# An antibody Fv at the surface of a DUF4258 protein

The target, a DUF4258 domain-containing protein from an uncultured archaeon: MKIIFTNHAKVKFKILERHGFKITEDHIKETVENPASKTHGRKDRLIMQRPFDDTHMLRVICEVESNDNVKVIMFYPARRDRYEN

The starting Fv, numbered sequentially along its heavy (H:) and light (L:) chains: VH: EVQLVESGPALVKPTQTLTLTCSFSGFSLSTSGVFVSWIRQPPGKALEWLALIDVSSDDNYITYSSSLKTRLTISKDTSKSQVVLTMTNMDPVDTATYYCARTLYPSGAYYFIFDLWGRGTLVTVSS VL: QPVLTQPPSASGTPGQRVTISCSGSSSFDSGVEISWYQQVPGTAPKLLIYGNSERASGVPDRFSGSKSATSASLAISGLQSEDEADYYCAALDVFDSDVMVFGGGTKLTVL

Co-folded model of the target and the binder:
Amino acid sequence: MKIIFTNHAKVKFKILERHGFKITEDHIKETVENPASKTHGRKDRLIMQRPFDDTHMLRVICEVESNDNVKVIMFYPARRDRYEN
Amino acid sequence: EVQLVESGPALVKPTQTLTLTCSFSGFSLSTSGVFVSWIRQPPGKALEWLALIDVSSDDNYITYSSSLKTRLTISKDTSKSQVVLTMTNMDPVDTATYYCARTLYPSGAYYFIFDLWGRGTLVTVSS
Amino acid sequence: QPVLTQPPSASGTPGQRVTISCSGSSSFDSGVEISWYQQVPGTAPKLLIYGNSERASGVPDRFSGSKSATSASLAISGLQSEDEADYYCAALDVFDSDVMVFGGGTKLTVL
Repeated sequence: MKIIFTNHAKVKFKILERHGFKITEDHIKETVENPASKTHGRKDRLIMQRPFDDTHMLRVICEVESNDNVKVIMFYPARRDRYEN
Repeated sequence: EVQLVESGPALVKPTQTLTLTCSFSGFSLSTSGVFVSWIRQPPGKALEWLALIDVSSDDNYITYSSSLKTRLTISKDTSKSQVVLTMTNMDPVDTATYYCARTLYPSGAYYFIFDLWGRGTLVTVSS
Repeated sequence: QPVLTQPPSASGTPGQRVTISCSGSSSFDSGVEISWYQQVPGTAPKLLIYGNSERASGVPDRFSGSKSATSASLAISGLQSEDEADYYCAALDVFDSDVMVFGGGTKLTVL
């Protein structure tokens, strides 16, 4: 499994760090390889997510390519205590 | 005083390129996570987000509406406190009020909000 | 197919509580944050609610927001004539690389 980032995804590491989220490529790899949950969404894209800190999940939106490469479209920290029902 | 003011032509002919300028003032640009967006609204219709650009850093973080991205270019001149939107190949369906808005990244989650809006400028596309 | 769906209209009489819904497709999972905007006719929109339930500065506490897994709601208690406006929900479309989307808007009439 090879993880591929879009140019848009690569720029986001800087934006998130400036906002206090030190998300690294290793965090993305762990989430893709060992997701706590994996669901299907629009555009044949997958949401893979894993706890990041006490209040956030890390979500990775990705496509699995025909050569089993995983293309990272988007990632972001999501608050995990917002929805209980 | 914090404000944004849109400027550009009131009338554009079909196929022409629209250029709009957002002049903003009173922002602290040393604060991270400050962006400017363009949003439009055809008469009597819903708001439609067009584009966003980071104005708080030297990074060129830019996003566009996926349906319009081939027609849009957003740029900034932070020394003039200006953001510029161009939209190519204008058509009568692009008749709308165009707003610029300060766009913020709230702490604790990843999403954008439009906390301060300009008054908007009406652009009519007609022959 | 819209990412965010709102009823086109709502109505109430002064003093009533009204709610305006905003329904999302798969983008309404636990990671989606909703904001709400008020637009009085002839004026620019203004931020009303962010982070699903946080009021913007200067917004009266009779405005409230909530979100479940499949929908979000704006509630207005003690309805007043100046609340007659269009209301828009907005969110990030996470399947489209930081694209912001608005709902179709709800025209609130105060009878």

Every structure and binding effect here was computed rather than measured, with outcomes reflecting how a predictive model scored the interface.

## The helix around target H8

The first mutant, H:Y61N in CDR-H2, was inferior to the starting design by the score. The tyrosine had hydrogen-bonded to target H8 and lain against H8, V11 and I15 along one helical face. Asparagine can form hydrogen bonds but was probably too short to cover that surface, although the mutant gave no reliable structure to check.

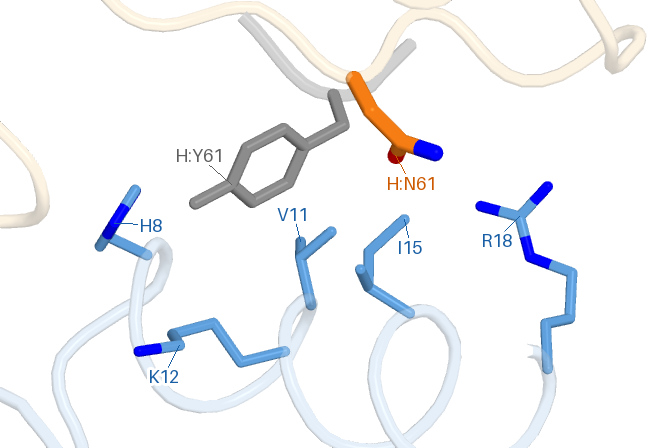
H:Y61N laid onto the earlier design's pose near target H8, V11 and I15, with the old side chain gray, the new one orange and target residues blue. Dashes in these pictures mark polar contacts in a single prediction; a bond that most other predictions lack is treated as absent in the text.

H:Y61R, also made from the starting design, scored as far inferior and could not be placed confidently on the target. Arginine has the length that asparagine lacks, but it may have been a poor substitute for a flat ring, especially with its positive charge near target K12, K14 and R18.

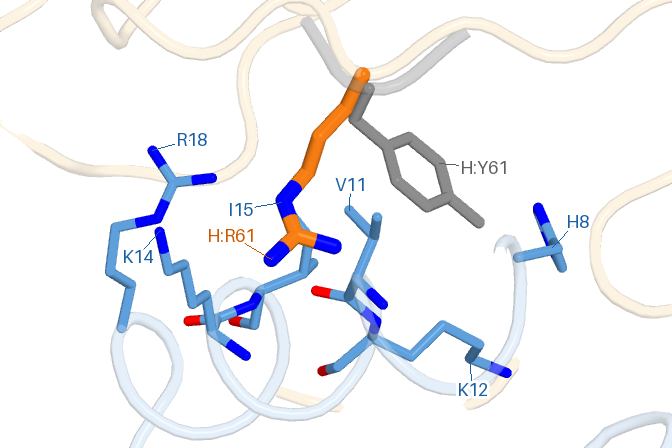
H:Y61R overlaid on the earlier pose, with target H8, K12, K14, I15 and R18.

Together, L:V32L in CDR-L1 and L:D98F in CDR-L3 were inferior by the score. L:V32 had only grazed target R59, whereas L:D98 had formed a salt bridge with target K12, hydrogen-bonded to H8 and touched M74. Losing the aspartate is a plausible cause, but the modelled pose was uncertain and neither substitution was tested alone.

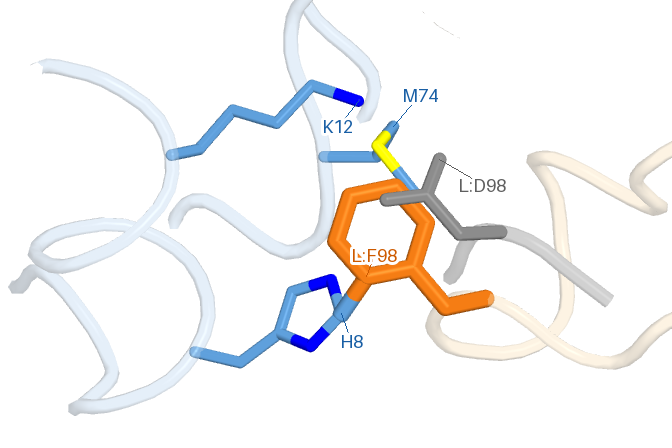
L:D98F beside target H8, K12 and M74.

## The loops facing target R82 and R18

L:S53G in CDR-L2 scored about level with the starting design, which remained the running best. Neither serine nor glycine held a steady target contact, suggesting that this side chain mattered little. Elsewhere, L:N52 gained a hydrogen bond to target R82 and H:G33 lost its backbone bond to target H19.

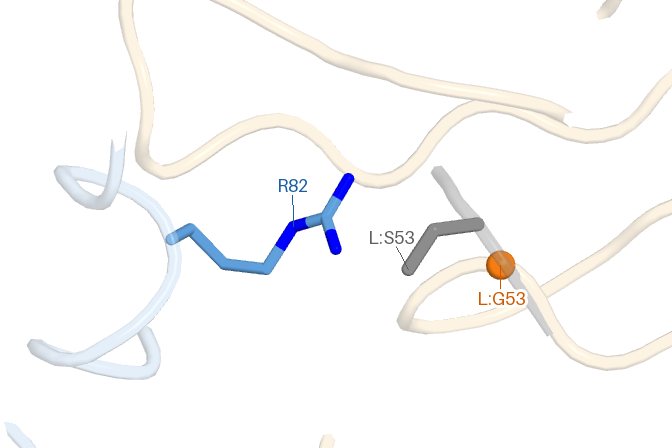
L:S53G shown with target R82.

The mutant pairing H:D59I in CDR-H2 with L:S30G in CDR-L1 was superior by the score and became the running best. H:D59 had formed a salt bridge with target R18; isoleucine instead settled against K14 and I15, whose hydrocarbon portions suit a nonpolar neighbor. Target R18 gained a hydrogen bond from H:S56.

L:S30 had only brushed the target, while the glycine made a backbone hydrogen bond to target Y76. The salt bridges from L:D29 to target R59 and from L:E33 to target R79 disappeared. Better helix packing, a more pliable light-chain loop or both may have outweighed those losses.

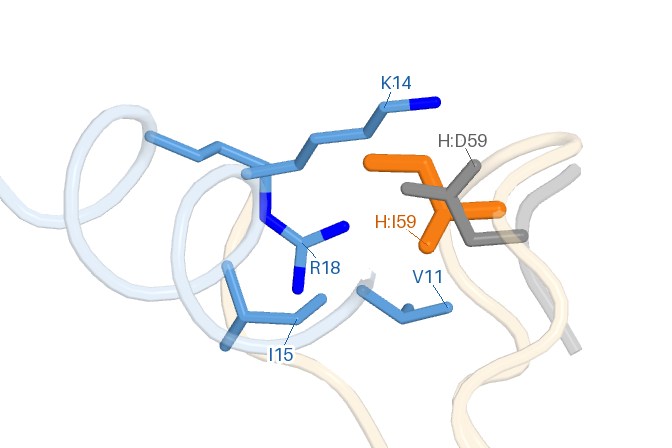
H:D59I alongside target V11, K14, I15 and R18.

## CDR-H3 and CDR-L1

Adding H:G108Y in CDR-H3 gave a mutant inferior to the new running best by the score. The glycine backbone had hydrogen-bonded to target H56. Tyrosine rested against target G20, F21 and H56 and hydrogen-bonded to D53 and the H19 backbone, but H:Y105 lost its contact with target L16 and H:P106 its bond to H19. Fitting the ring may have cost the surrounding loop more than the new contacts returned.

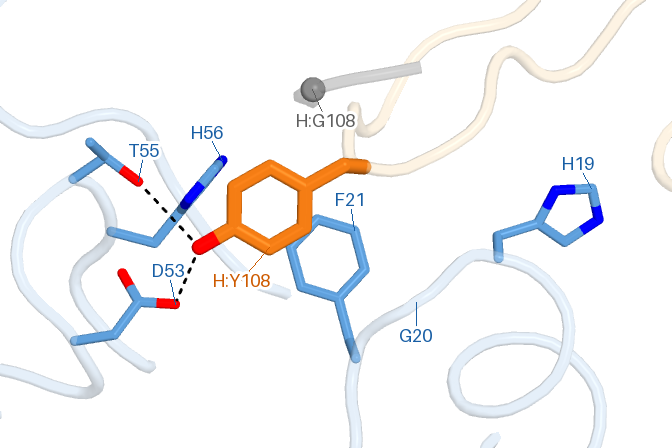
H:G108Y among target H19, G20, F21, D53 and H56.

One position earlier, H:S107E scored as superior and was carried forward. Serine had scarcely reached target H19, and glutamate scarcely reached R79, so direct contacts do not explain the gain. Elsewhere, backbone hydrogen bonds appeared from H:A109 to target H19 and from L:G31 to target Y76, and the L:D29 salt bridge returned, while H:S56 and H:Y105 lost contacts. These shifts, or the added negative charge near a basic surface, may have helped.

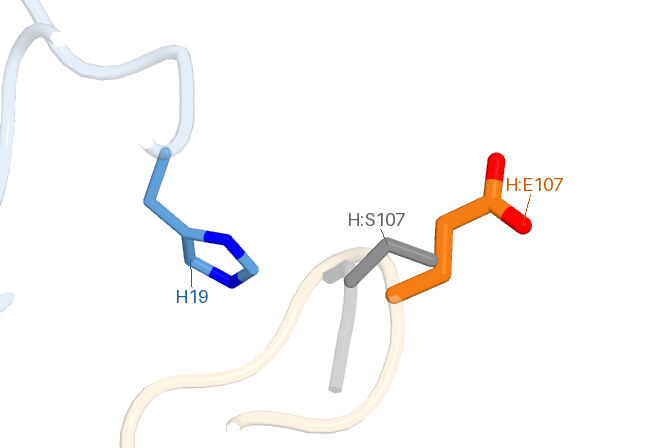
H:S107E shown with target H19.

By the score, L:G30K was far inferior to the running best. The glycine at this stage made only glancing contact with target R79, R82 and Y83, and the lysine mutant yielded no dependable pose. Lysine may have been repelled by the arginines, or its bulk may have crowded a site that had accommodated serine and glycine.

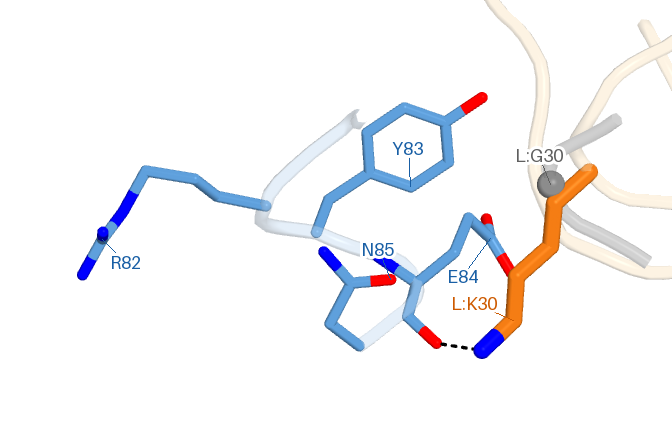
L:G30K near target R82, Y83, E84 and N85.

## CDR-L3 and the surroundings of target H8

L:S97W in CDR-L3 proved inferior by the score. Serine had made a backbone hydrogen bond to target H8, whereas tryptophan spread across H8, A9, K12, I73, M74 and F75. The bond from H:Y61 to target H8 also vanished, as did the L:E33 salt bridge to target R79. Broader packing apparently did not repay the polar contacts it displaced.

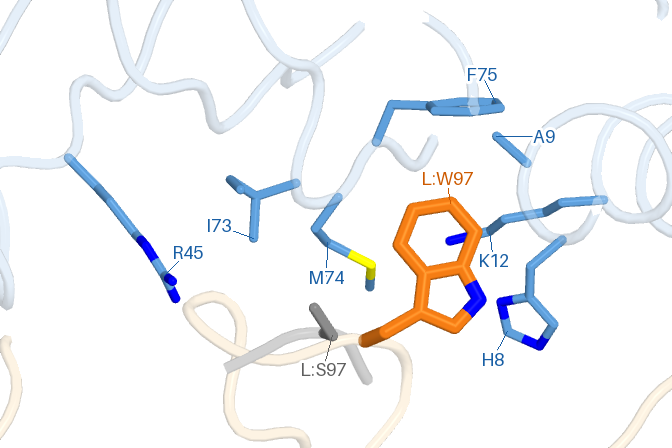
L:S97W with target H8, A9, K12, I73, M74 and F75.

Combining H:S32G in CDR-H1 with L:F95P in CDR-L3 produced a far inferior score. H:S32 had leaned on target R18, while L:F95 had covered target G41, R42 and I47 and bonded to R45 through its backbone. Proline removes the aromatic ring and constrains the backbone, which could have disrupted that patch. With no trustworthy pose and both substitutions present, the cause remained unresolved.

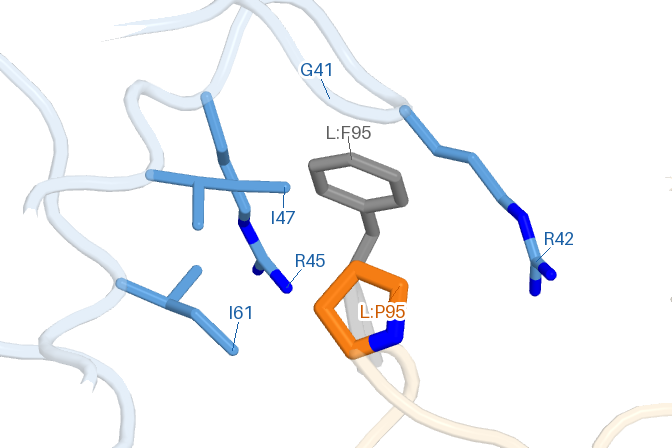
L:F95P beside target G41, R42, R45 and I47.

L:S97L was inferior to the running best by the score. Leucine touched target H8 and I73 but lacked serine's backbone bond to H8, and L:S26 lost contact with target R42, as it also had with tryptophan. Both results suggest that a small polar residue fitted here better than a larger hydrophobic one.

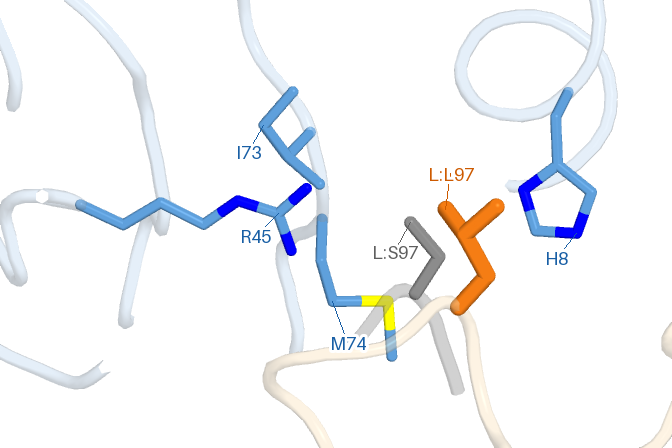
L:S97L near target H8, I73 and M74.

The score placed H:Y61D as far inferior. In the running best, tyrosine hydrogen-bonded to target H8 and spanned H8, V11, K12 and I15; with aspartate, no binding arrangement was predicted confidently. Since neutral, positive and negative replacements had all fallen short, the likeliest shared problem was loss of the ring's packing.

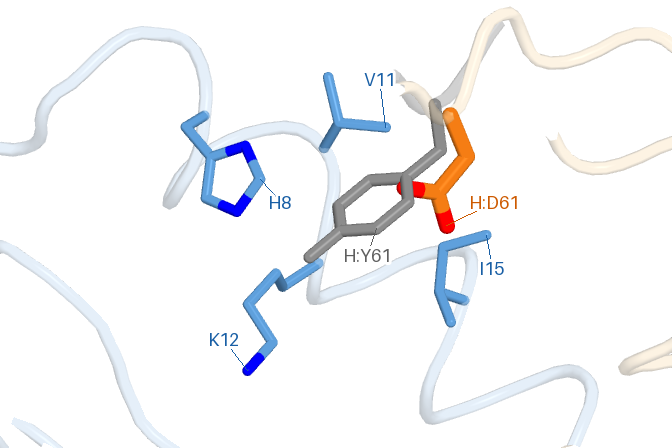
H:Y61D superimposed on the earlier pose, with target H8, V11, K12 and I15.

## The heavy-chain loops at target R18 and H19

H:G108L came out far inferior by the score. Leucine gave up glycine's backbone bond to target H56 and merely skimmed H19, F21 and H56, while L:G31 lost its bond to target Y76. Taken with the tyrosine mutant, this suggests that the loop needed glycine's small size or backbone freedom, and that tyrosine's extra contacts had partly offset the penalty.

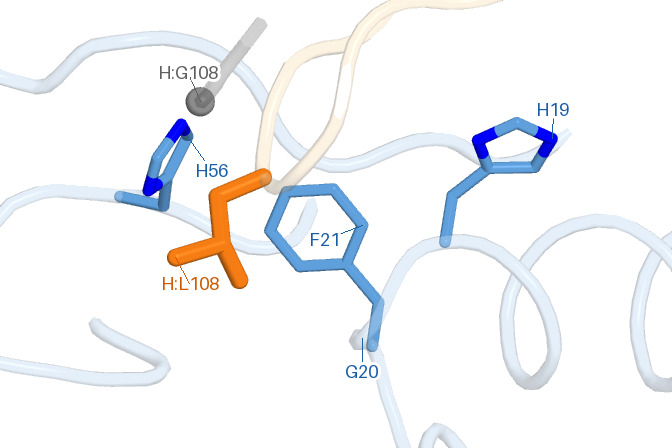
H:G108L next to target H19, G20, F21 and H56.

With H:D54Q in CDR-H2, the score was far inferior to that of the running best. Aspartate had formed a salt bridge with target R18, whereas neutral glutamine only grazed I15. H:D58 picked up a bridge to R18, but H:F35 lost its packing against target I15, and H:P106 and H:A109 lost backbone bonds to target H19. The exact placement of the acid therefore seemed to matter, perhaps because it kept nearby loops aligned on the helix.

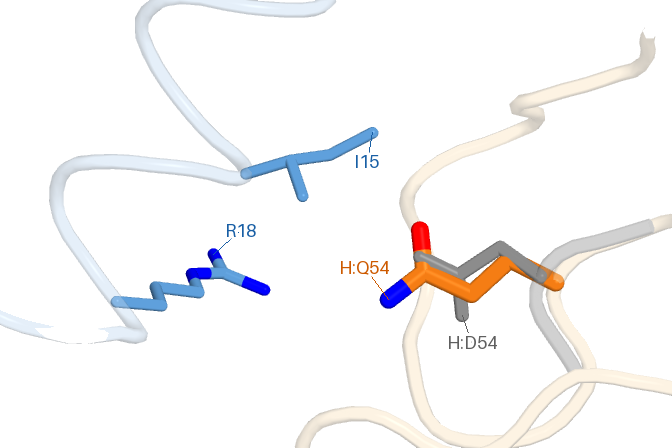
H:D54Q with target I15 and R18.

H:Y110F in CDR-H3 was superior by the score and became the running best. Tyrosine had hydrogen-bonded to target K12 and contacted K12, L16, Y76 and P77. Phenylalanine kept L16 and P77 but exchanged the others for H19, F21 and H56, while L:L92 took up contact with target Y76. Removing the hydroxyl probably let the ring settle into a more aromatic, largely nonpolar environment.

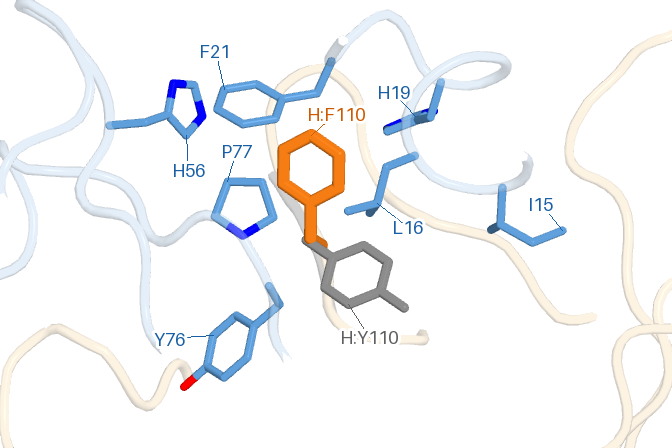
H:Y110F among target L16, H19, F21, H56, Y76 and P77.

## The whole interface

The best design overall carried H:D59I, H:S107E, H:Y110F and L:S30G. It was far superior to the start by the score, and its interface was predicted with confidence.

Its sequence: VH: EVQLVESGPALVKPTQTLTLTCSFSGFSLSTSGVFVSWIRQPPGKALEWLALIDVSSDINYITYSSSLKTRLTISKDTSKSQVVLTMTNMDPVDTATYYCARTLYPEGAFYFIFDLWGRGTLVTVSS VL: QPVLTQPPSASGTPGQRVTISCSGSSSFDGGVEISWYQQVPGTAPKLLIYGNSERASGVPDRFSGSKSATSASLAISGLQSEDEADYYCAALDVFDSDVMVFGGGTKLTVL

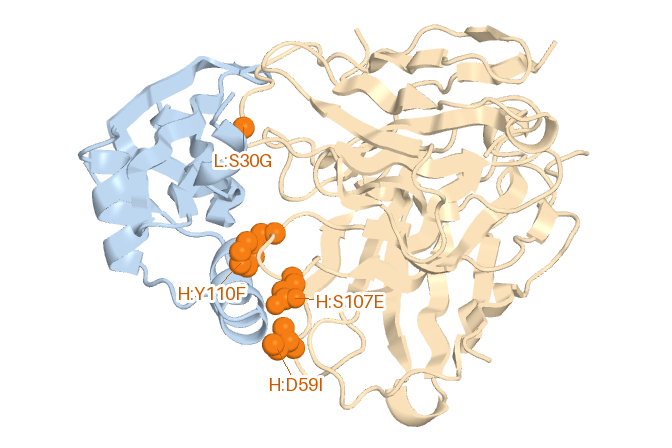
The final complex, with the target pale blue, the binder pale orange and side chains that differ from the start as orange spheres.

Along the target helix from H8 to H19, the predictions favored tyrosine at H:61, aspartate at H:54 to pair with target R18, and phenylalanine at H:110 against target L16, F21 and P77. They also favored glutamate at H:107, for less certain reasons. Isoleucine at H:59 and glycine at L:30 were supported only as a pair.

On the light chain, the modelled interface matched acids to target bases: L:D29 to R59, L:E33 to R79 and R82, L:D93 to R42, L:D96 to K43 and L:D98 to K12. Nonpolar L:L92, L:V94 and L:F95 covered the target's strands, though none of these light-chain residues was tested alone.

The predictions disfavored positive charge at H:61 or L:30, short polar residues in place of the H:61 ring, and glutamine in place of the H:54 acid. They also favored keeping H:G108 and L:S97 small, since bulkier side chains lowered predicted binding even when they touched more of the target.